Engineer: The target is an HPt domain-containing protein from a Rhodospirillaceae bacterium: MASEPGPAIDLDHLGIYTQGNRDLELELLTMFLPNAQGYVDAMAEQAEVVHDSEAWWMSAHSLKGVSLGVGAGQLAELAEAAELLRDGAAHRRQEQIAALRSALERVRRFVAELG

The starting binder is a nanobody: EVQLVESGGGLVQPGGSLRLSCTTSTSLSSVNLNGWYRQAPGKQRELVASIVLSGKTAYADSMKGRFTISRDNARNTVFLEMNNLTTEDTAVYYCNALIFGSSGPGFDYWGQGTQVTVSS

Computed backbone of the complex, before any changes:
Amino acid sequence: MASEPGPAIDLDHLGIYTQGNRDLELELLTMFLPNAQGYVDAMAEQAEVVHDSEAWWMSAHSLKGVSLGVGAGQLAELAEAAELLRDGAAHRRQEQIAALRSALERVRRFVAELG
Amino acid sequence: EVQLVESGGGLVQPGGSLRLSCTTSTSLSSVNLNGWYRQAPGKQRELVASIVLSGKTAYADSMKGRFTISRDNARNTVFLEMNNLTTEDTAVYYCNALIFGSSGPGFDYWGQGTQVTVSS
Repeated sequence: MASEPGPAIDLDHLGIYTQGNRDLELELLTMFLPNAQGYVDAMAEQAEVVHDSEAWWMSAHSLKGVSLGVGAGQLAELAEAAELLRDGAAHRRQEQIAALRSALERVRRFVAELG
Repeated sequence: EVQLVESGGGLVQPGGSLRLSCTTSTSLSSVNLNGWYRQAPGKQRELVASIVLSGKTAYADSMKGRFTISRDNARNTVFLEMNNLTTEDTAVYYCNALIFGSSGPGFDYWGQGTQVTVSS
């Protein structure tokens, strides 16, 4: 049976950088959200225009990196899966974008509740 | 590739002061968080201080009042001022940068460390 999903942000991981300081956590996460949104939006455009597998991969790779950094584990996993869709079918890319958007909204709600 | 180079470590007497420097190969205005960490022999690496782009800071409890982190954006340099040092402060000190928007693997960058030894 599926287990419960982990937290949208691993605050213990983020505490490596912030020592649990809430103001620093909020500042980092507030800077992260528009950055992550930008990568997902770029991927959505790239999935609709003539297949540009390098741009898709680069956006997914960048999203994976920043997500790992802030402790956004689900986003990082979905971004890694997106990297593997570099030459994948368009409908698979569209499904992946929907999953990424849902996970990003989870993070957005988490940040809103934190502050 | 972002590179971080620490300097300013060395041997100092108890009660003494040191200033560590960390020069980055990229503009500090693009670095979302900088931190100083330390690792003593046989111990886990621990946060000493961190500073975010806005200038807000955090310090580990044991460092409060003795250590100060700051940034000089014009020189792409992050500093750690250490005062009233004790032998318990002996460690290798590492600087760190967290950068959102970097295109490439990893965005959590670390220096190679500088030794601080506090001894009579």

How does it sit?

Analyst: Against a mostly helical surface. Numbering each chain sequentially, without an antibody scheme, the binder's Leu33 in CDR1 and Leu98 in CDR3 meet the target's Tyr17 and Leu28. Further along CDR3, Phe100 and Phe107 cover a largely hydrophobic patch, and Asp108 hydrogen-bonds to target Tyr17. CDR2 lies by target Glu27, while the framework reaches target Ile16 and Gln19. All structures and binding effects here are computed, and would take experiments to confirm.

Engineer: The first trial changes the binder's leucine 98 to asparagine, at that contact with target Tyr17 and Leu28. If built, would it beat the starting design?

Analyst: Probably not; it is predicted to fall far short. The asparagine only grazes Tyr17 and loses Leu28. A polar amide likely suits this greasy spot poorly.

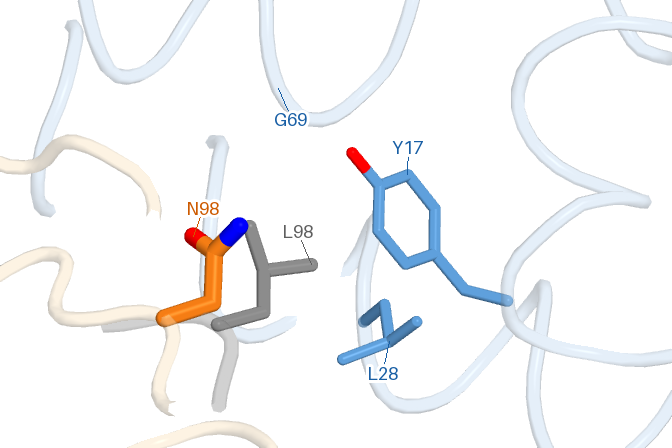
Leucine 98 to asparagine, with the old side chain gray, the new one orange, and target Tyr17, Leu28 and Gly69 blue. Here and below, any dashes link polar atoms that lie close in one sampled model; the text follows the consensus of the predictions, so the two can differ.

Engineer: Binder Leu33 touches target Tyr17 and Leu28, and binder Val52 touches target Leu24 and Glu27. True or false: leucine 33 to valine with valine 52 to asparagine would boost affinity.

Analyst: False; predicted affinity stays about level, so neither is kept. Val33 meets target Leu28 and Met31, and Asn52 hydrogen-bonds to target Glu27, while binder Ser50 loses its bond to the target backbone. Gains and losses may cancel.

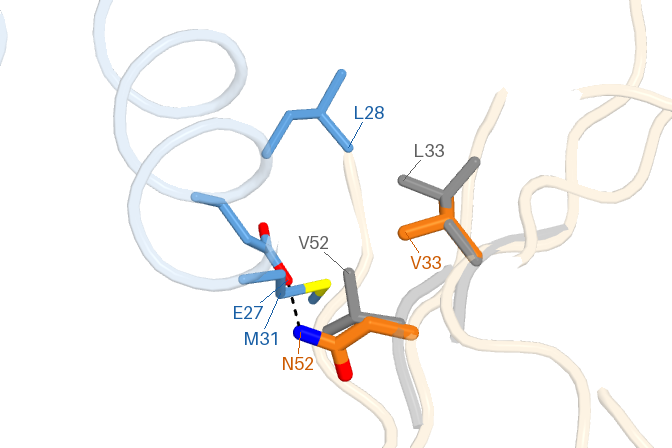
Leucine 33 to valine and valine 52 to asparagine by target Glu27, Leu28 and Met31, with the old binder laid onto the new pose.

Engineer: So if I introduce leucine 33 to phenylalanine and aspartate 108 to asparagine, both at contacts with target Tyr17, does binding go down?

Analyst: Yes, it is predicted to drop. Phe33 lies against target Leu24 and Leu28, and Asn108 keeps the hydrogen bond to Tyr17. These contacts don't reveal which mutation is responsible.

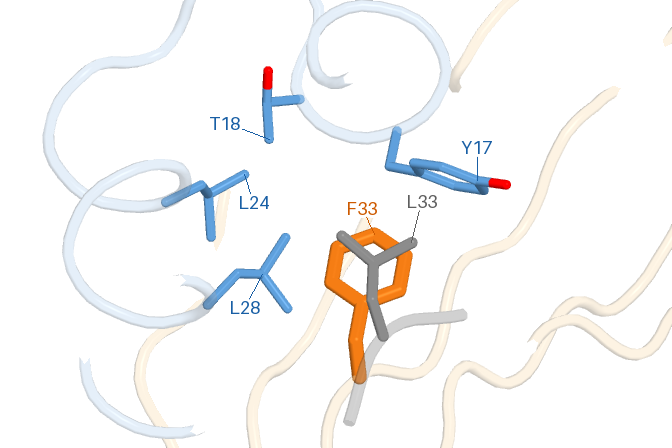
Leucine 33 to phenylalanine, with target Tyr17, Thr18, Leu24 and Leu28.

Engineer: Is leucine 33 to phenylalanine alone, beside target Tyr17 and Leu28, something I'd regret ordering?

Analyst: No, it improves predicted binding and becomes the best design so far. The ring reaches target Leu24 and keeps Leu28, perhaps filling the space better. In the binder's framework, Tyr37 shifts its hydrogen bond from the backbone of target Ile16 to that of Tyr17, and the Leu47 backbone bonds to target Gln19. This points to Asn108 as the liability in the previous pair.

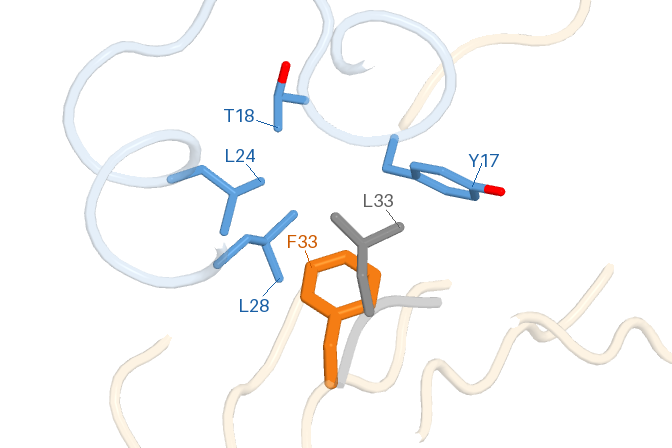
Leucine 33 to phenylalanine, among target Tyr17, Thr18, Leu24 and Leu28.

Engineer: With Phe33 carried forward, take aspartate 108 to leucine, replacing a hydrogen-bond partner of target Tyr17. Would that beat the best design so far?

Analyst: Probably not; computed binding is far weaker. Leucine still touches Tyr17 but cannot hydrogen-bond to it, and binder Phe107 loses target Tyr17 and Val66. Since asparagine keeps the bond and also suffers, the carboxylate itself may matter.

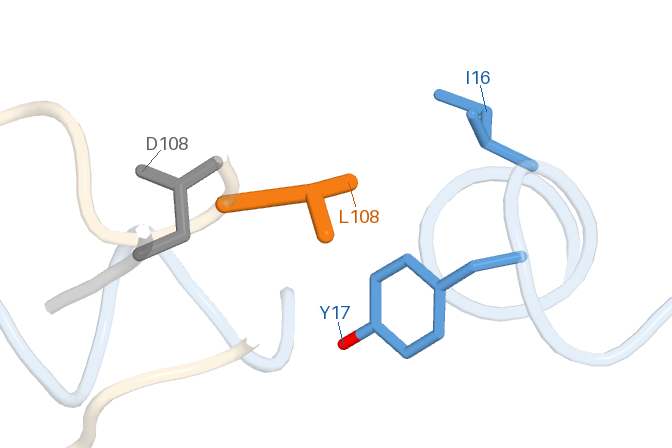
Aspartate 108 to leucine, with target Ile16 and Tyr17.

Engineer: Binder Phe100 spans target Leu28, Met31, Phe32, Asn35, Val66 and Val70, while Asp108 holds target Tyr17. True or false: phenylalanine 100 to threonine with aspartate 108 to tryptophan would boost affinity.

Analyst: False; predicted affinity falls sharply. Thr100 retains only Val66. Trp108 touches Tyr17 and bonds to the backbone of target Gly69, but binder Leu98 loses its contacts. Either an emptied patch or crowding by tryptophan could contribute.

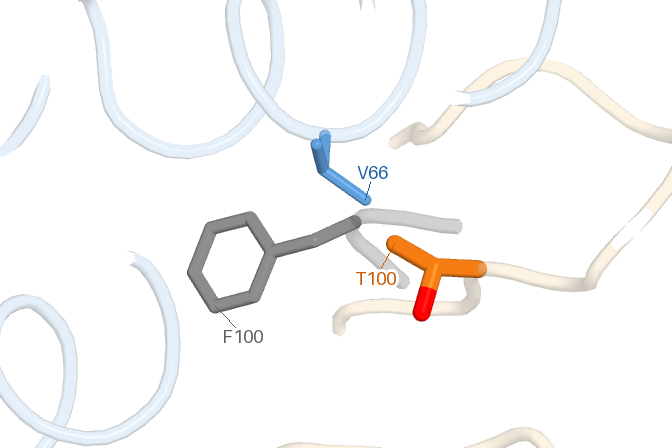
Phenylalanine 100 to threonine by target Val66, with the old binder laid onto the new pose.

Engineer: Now phenylalanine 100 to leucine, on that same patch, with glycine 104 to serine, where the backbone bonds to target Ser62. Does binding go down?

Analyst: Yes, modelled binding drops. Leu100 reaches only target Met31 and Phe32, and Ser104 has no lasting contact. Reduced coverage is a plausible cause, but so is losing glycine's flexibility.

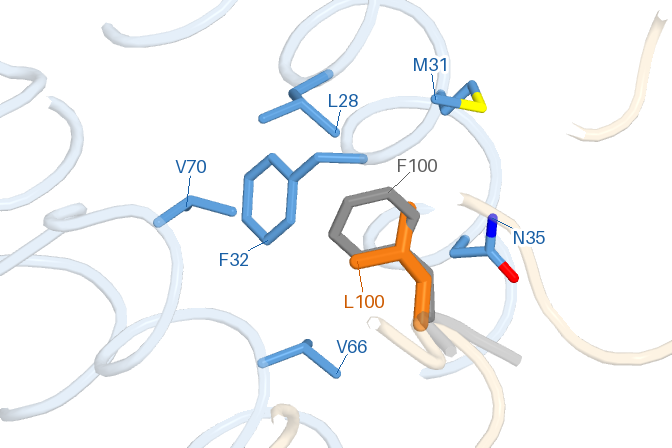
Phenylalanine 100 to leucine, with target Leu28, Met31, Phe32, Asn35, Val66 and Val70.

Engineer: In CDR3, Pro105 rests against target His61. Would I regret ordering proline 105 to glycine?

Analyst: No, binding is expected to improve, making this the best design so far. Gly105 merely brushes target His61, Ser62 and Gly65, and binder Gly104 loses its bond to Ser62, so the contacts don't explain the gain. Removing proline's ring might let the loop relax.

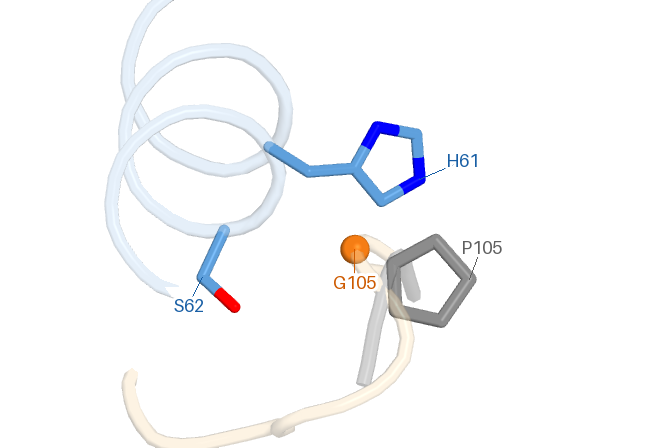
Proline 105 to glycine, with target His61 and Ser62.

Engineer: Keeping Gly105, add serine 50 to glycine and phenylalanine 100 to tyrosine. Ser50 in CDR2 now just grazes target Leu24, and Phe100 covers the patch around target Met31 and Phe32. Would this variant bind better?

Analyst: Most likely, yes; predicted binding improves and both are kept. Tyr100 contacts target Met31, Phe32, Asn35 and Val66 and hydrogen-bonds to the backbone of Leu28. Gly50 makes no stable contact, while binder Lys56 gains target Glu27. A ring anchored by its hydroxyl is an appealing explanation, but the two mutations aren't separated.

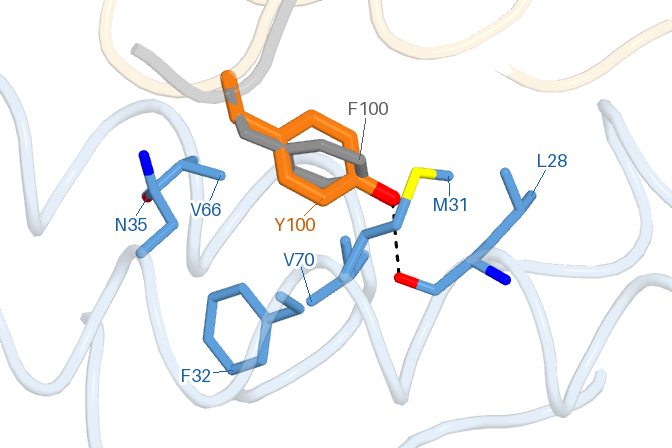
Phenylalanine 100 to tyrosine, with target Leu28, Met31, Phe32, Asn35, Val66 and Val70.

Engineer: Binder Phe107 now sits against target Tyr17, Val66, Gly69 and Val70. True or false: phenylalanine 107 to isoleucine would boost affinity.

Analyst: False; computed affinity goes down a long way. Isoleucine keeps Val66 and Gly69 but loses Tyr17 and Val70. Glycine leaves a helix's backbone exposed, and a flat ring probably covers that surface better than a branched chain.

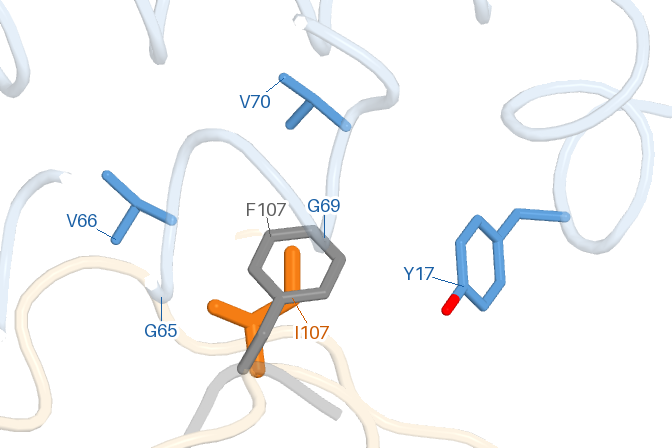
Phenylalanine 107 to isoleucine, with target Tyr17, Gly65, Val66, Gly69 and Val70.

Engineer: So if I introduce phenylalanine 107 to valine at those same contacts, does binding go down?

Analyst: Yes, it drops steeply in the prediction. Valine retains only target Gly69, and binder Phe33 and Tyr37 shift their contacts. It seems too short to bridge across to target Tyr17.

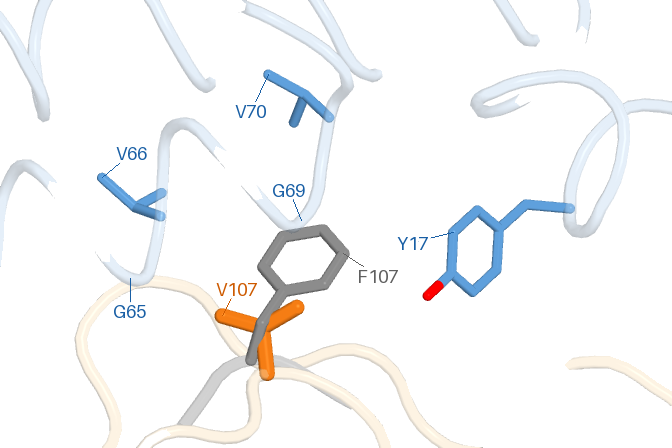
Phenylalanine 107 to valine, with target Tyr17, Gly65, Val66, Gly69 and Val70.

Engineer: Is phenylalanine 107 to leucine, in that span between target Tyr17 and Val70, something I'd regret ordering?

Analyst: Probably; predicted binding gets much worse. Leucine only skims target Gly65, and the binder's framework Trp110 loses Tyr17 too. Together, these replacements suggest that hydrophobicity is insufficient without the ring's shape and reach.

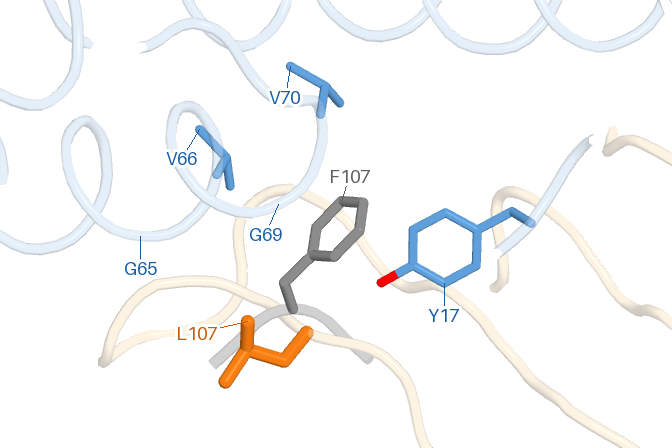
Phenylalanine 107 to leucine, with target Tyr17, Gly65, Val66, Gly69 and Val70.

Engineer: Binder Leu98 touches target Tyr17 and Leu28, and Tyr100 bonds to that leucine's backbone. Would leucine 98 to threonine with tyrosine 100 to tryptophan beat the best design so far?

Analyst: Probably not; it is expected to fall far short. No reliable bound arrangement emerges, so there are no contacts to interpret. A small polar residue at 98, an oversized ring at 100, or both might be responsible.

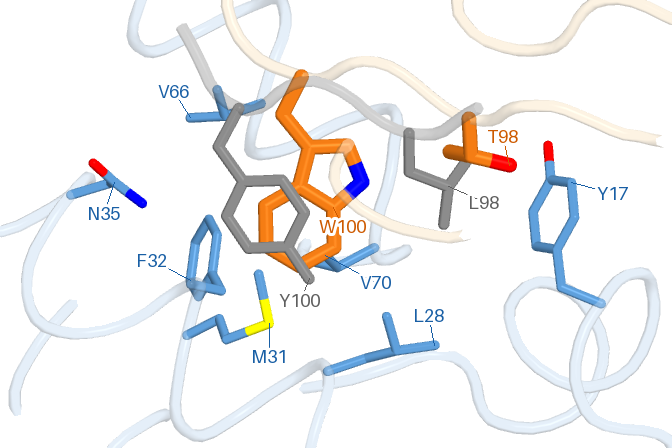
Leucine 98 to threonine and tyrosine 100 to tryptophan, with target Tyr17, Leu28, Met31, Phe32, Asn35, Val66 and Val70.

Engineer: Binder Ser103 lightly touches target His61 and Ser62, and Asp108 bonds to target Tyr17. True or false: serine 103 to histidine with aspartate 108 to tryptophan would boost affinity.

Analyst: False; modelled affinity is far lower. His103 finds no consistent partner. Trp108 reaches target Tyr17, Leu28 and Gly69, bonding to the glycine's backbone, while binder Leu98 loses Tyr17 and Leu28. That loss accompanies both Trp108 variants, suggesting that the large ring displaces useful packing.

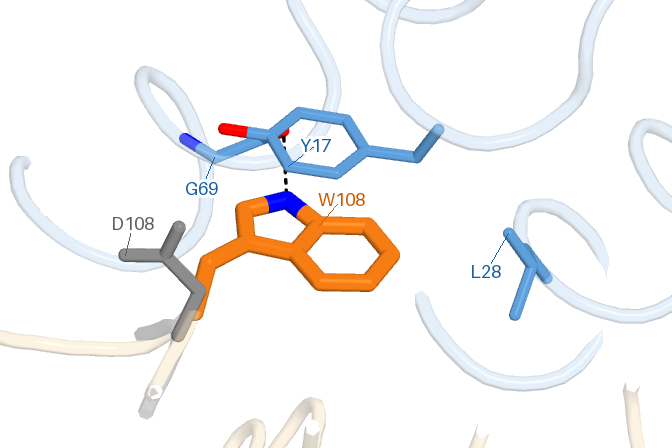
Aspartate 108 to tryptophan, with target Tyr17, Leu28 and Gly69.

Engineer: Asn96, at the base of CDR3, hardly reaches target Tyr17. If I introduce asparagine 96 to tryptophan, does binding go down?

Analyst: Yes, the predicted drop is large. Trp96 settles against Tyr17, but binder Trp110 loses its own contact there. The space around that tyrosine may already be full.

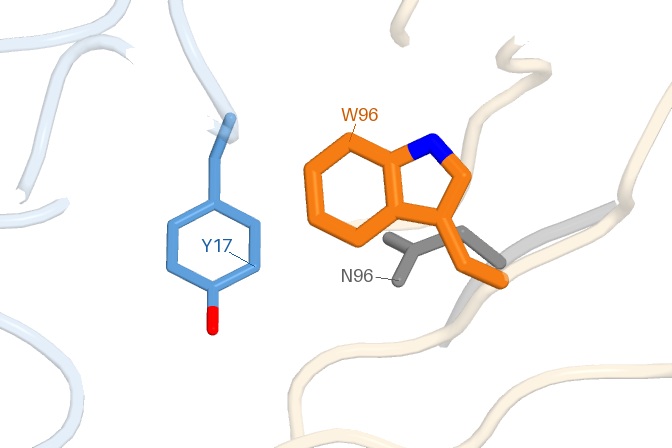
Asparagine 96 to tryptophan, with target Tyr17.

Engineer: Would I regret ordering aspartate 108 to glutamine, at the hydrogen bond to target Tyr17?

Analyst: Probably; computed binding is much worse. Glutamine keeps both the bond and the contact, though binder Trp110 loses Tyr17. As with asparagine, a neutral amide seems a poor substitute for a short, charged acceptor.

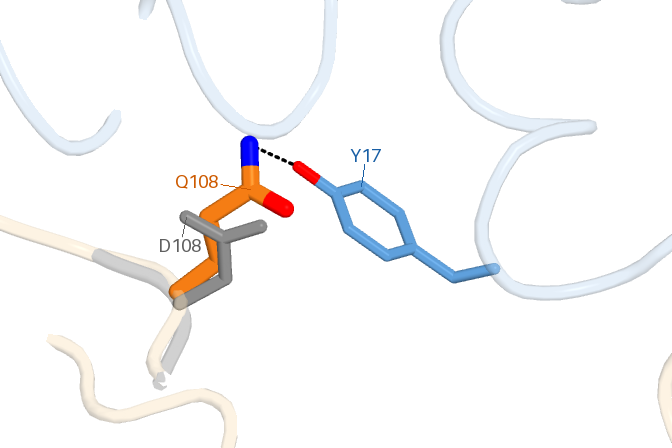
Aspartate 108 to glutamine, with target Tyr17.

Engineer: Suppose leucine 98 to glutamate were built, where the leucine meets target Tyr17 and Leu28. Would it beat the best design so far?

Analyst: Probably not; it is predicted to fall far behind, and its placement on the target is uncertain. Burying a charge among hydrophobic side chains is likely costly, in keeping with the other polar replacements here.

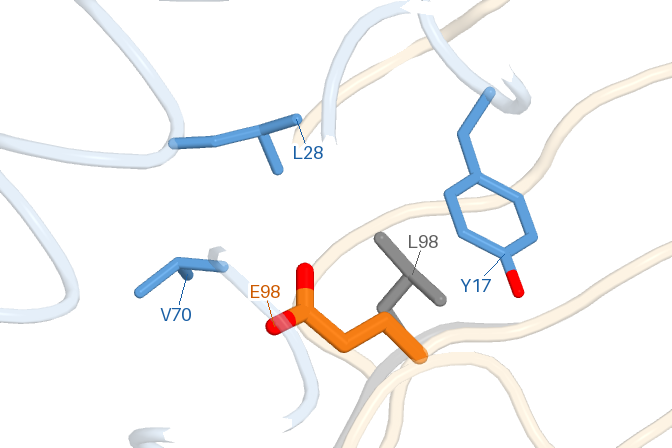
Leucine 98 to glutamate, with target Tyr17, Leu28 and Val70.

Engineer: The backbone of binder Gly101 bonds to target Tyr39. True or false: glycine 101 to serine would boost affinity.

Analyst: False; expected affinity stays about level, and glycine remains. Serine only brushes target Asn35 and Tyr39, but the backbone of binder Tyr100 picks up a bond to Tyr39, which may compensate.

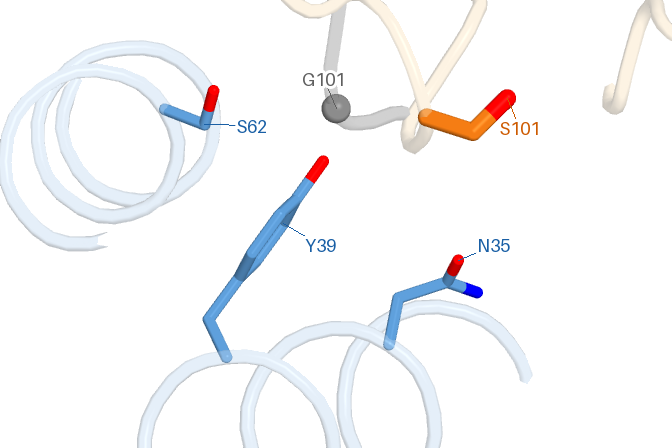
Glycine 101 to serine, with target Asn35, Tyr39 and Ser62.

Engineer: Which design is best overall?

Analyst: The one combining leucine 33 to phenylalanine, serine 50 to glycine, phenylalanine 100 to tyrosine and proline 105 to glycine. It is predicted to bind far better than the start, with a confidently modelled interface. Its sequence is: EVQLVESGGGLVQPGGSLRLSCTTSTSLSSVNFNGWYRQAPGKQRELVAGIVLSGKTAYADSMKGRFTISRDNARNTVFLEMNNLTTEDTAVYYCNALIYGSSGGGFDYWGQGTQVTVSS

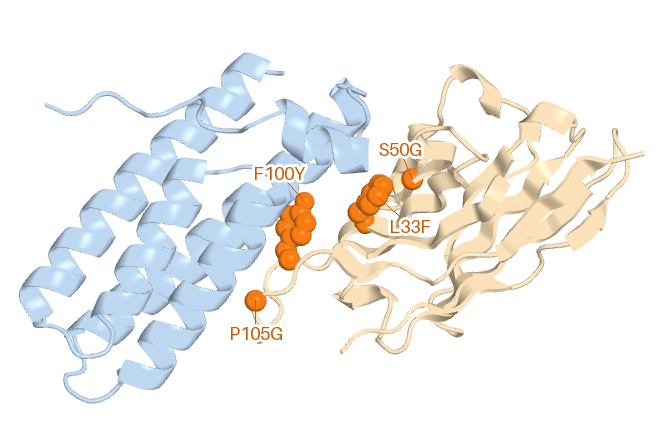
The whole final complex, with the target pale blue, the binder pale orange, and side chains that differ from the start as orange spheres.

Engineer: What does this target want from a binder?

Analyst: The predictions favor a close fit around the target's Tyr17 and the neighboring hydrophobic surface of Leu28, Met31, Phe32 and Val66. On the binder, that means a nonpolar leucine at 98, a phenylalanine ring at 107 and a short, charged aspartate at 108, supported by framework Tyr37 and Trp110. They also favor phenylalanine at 33, flexible glycine at 105, and tyrosine at 100 together with glycine at 50.

They disfavor polar or charged residues at 98, aliphatic ones at 107, neutral replacements at 108 even when the hydrogen bond survives, and extra tryptophans crowded against target Tyr17. Smaller side chains at 100 also look risky, though they appear only alongside other mutations.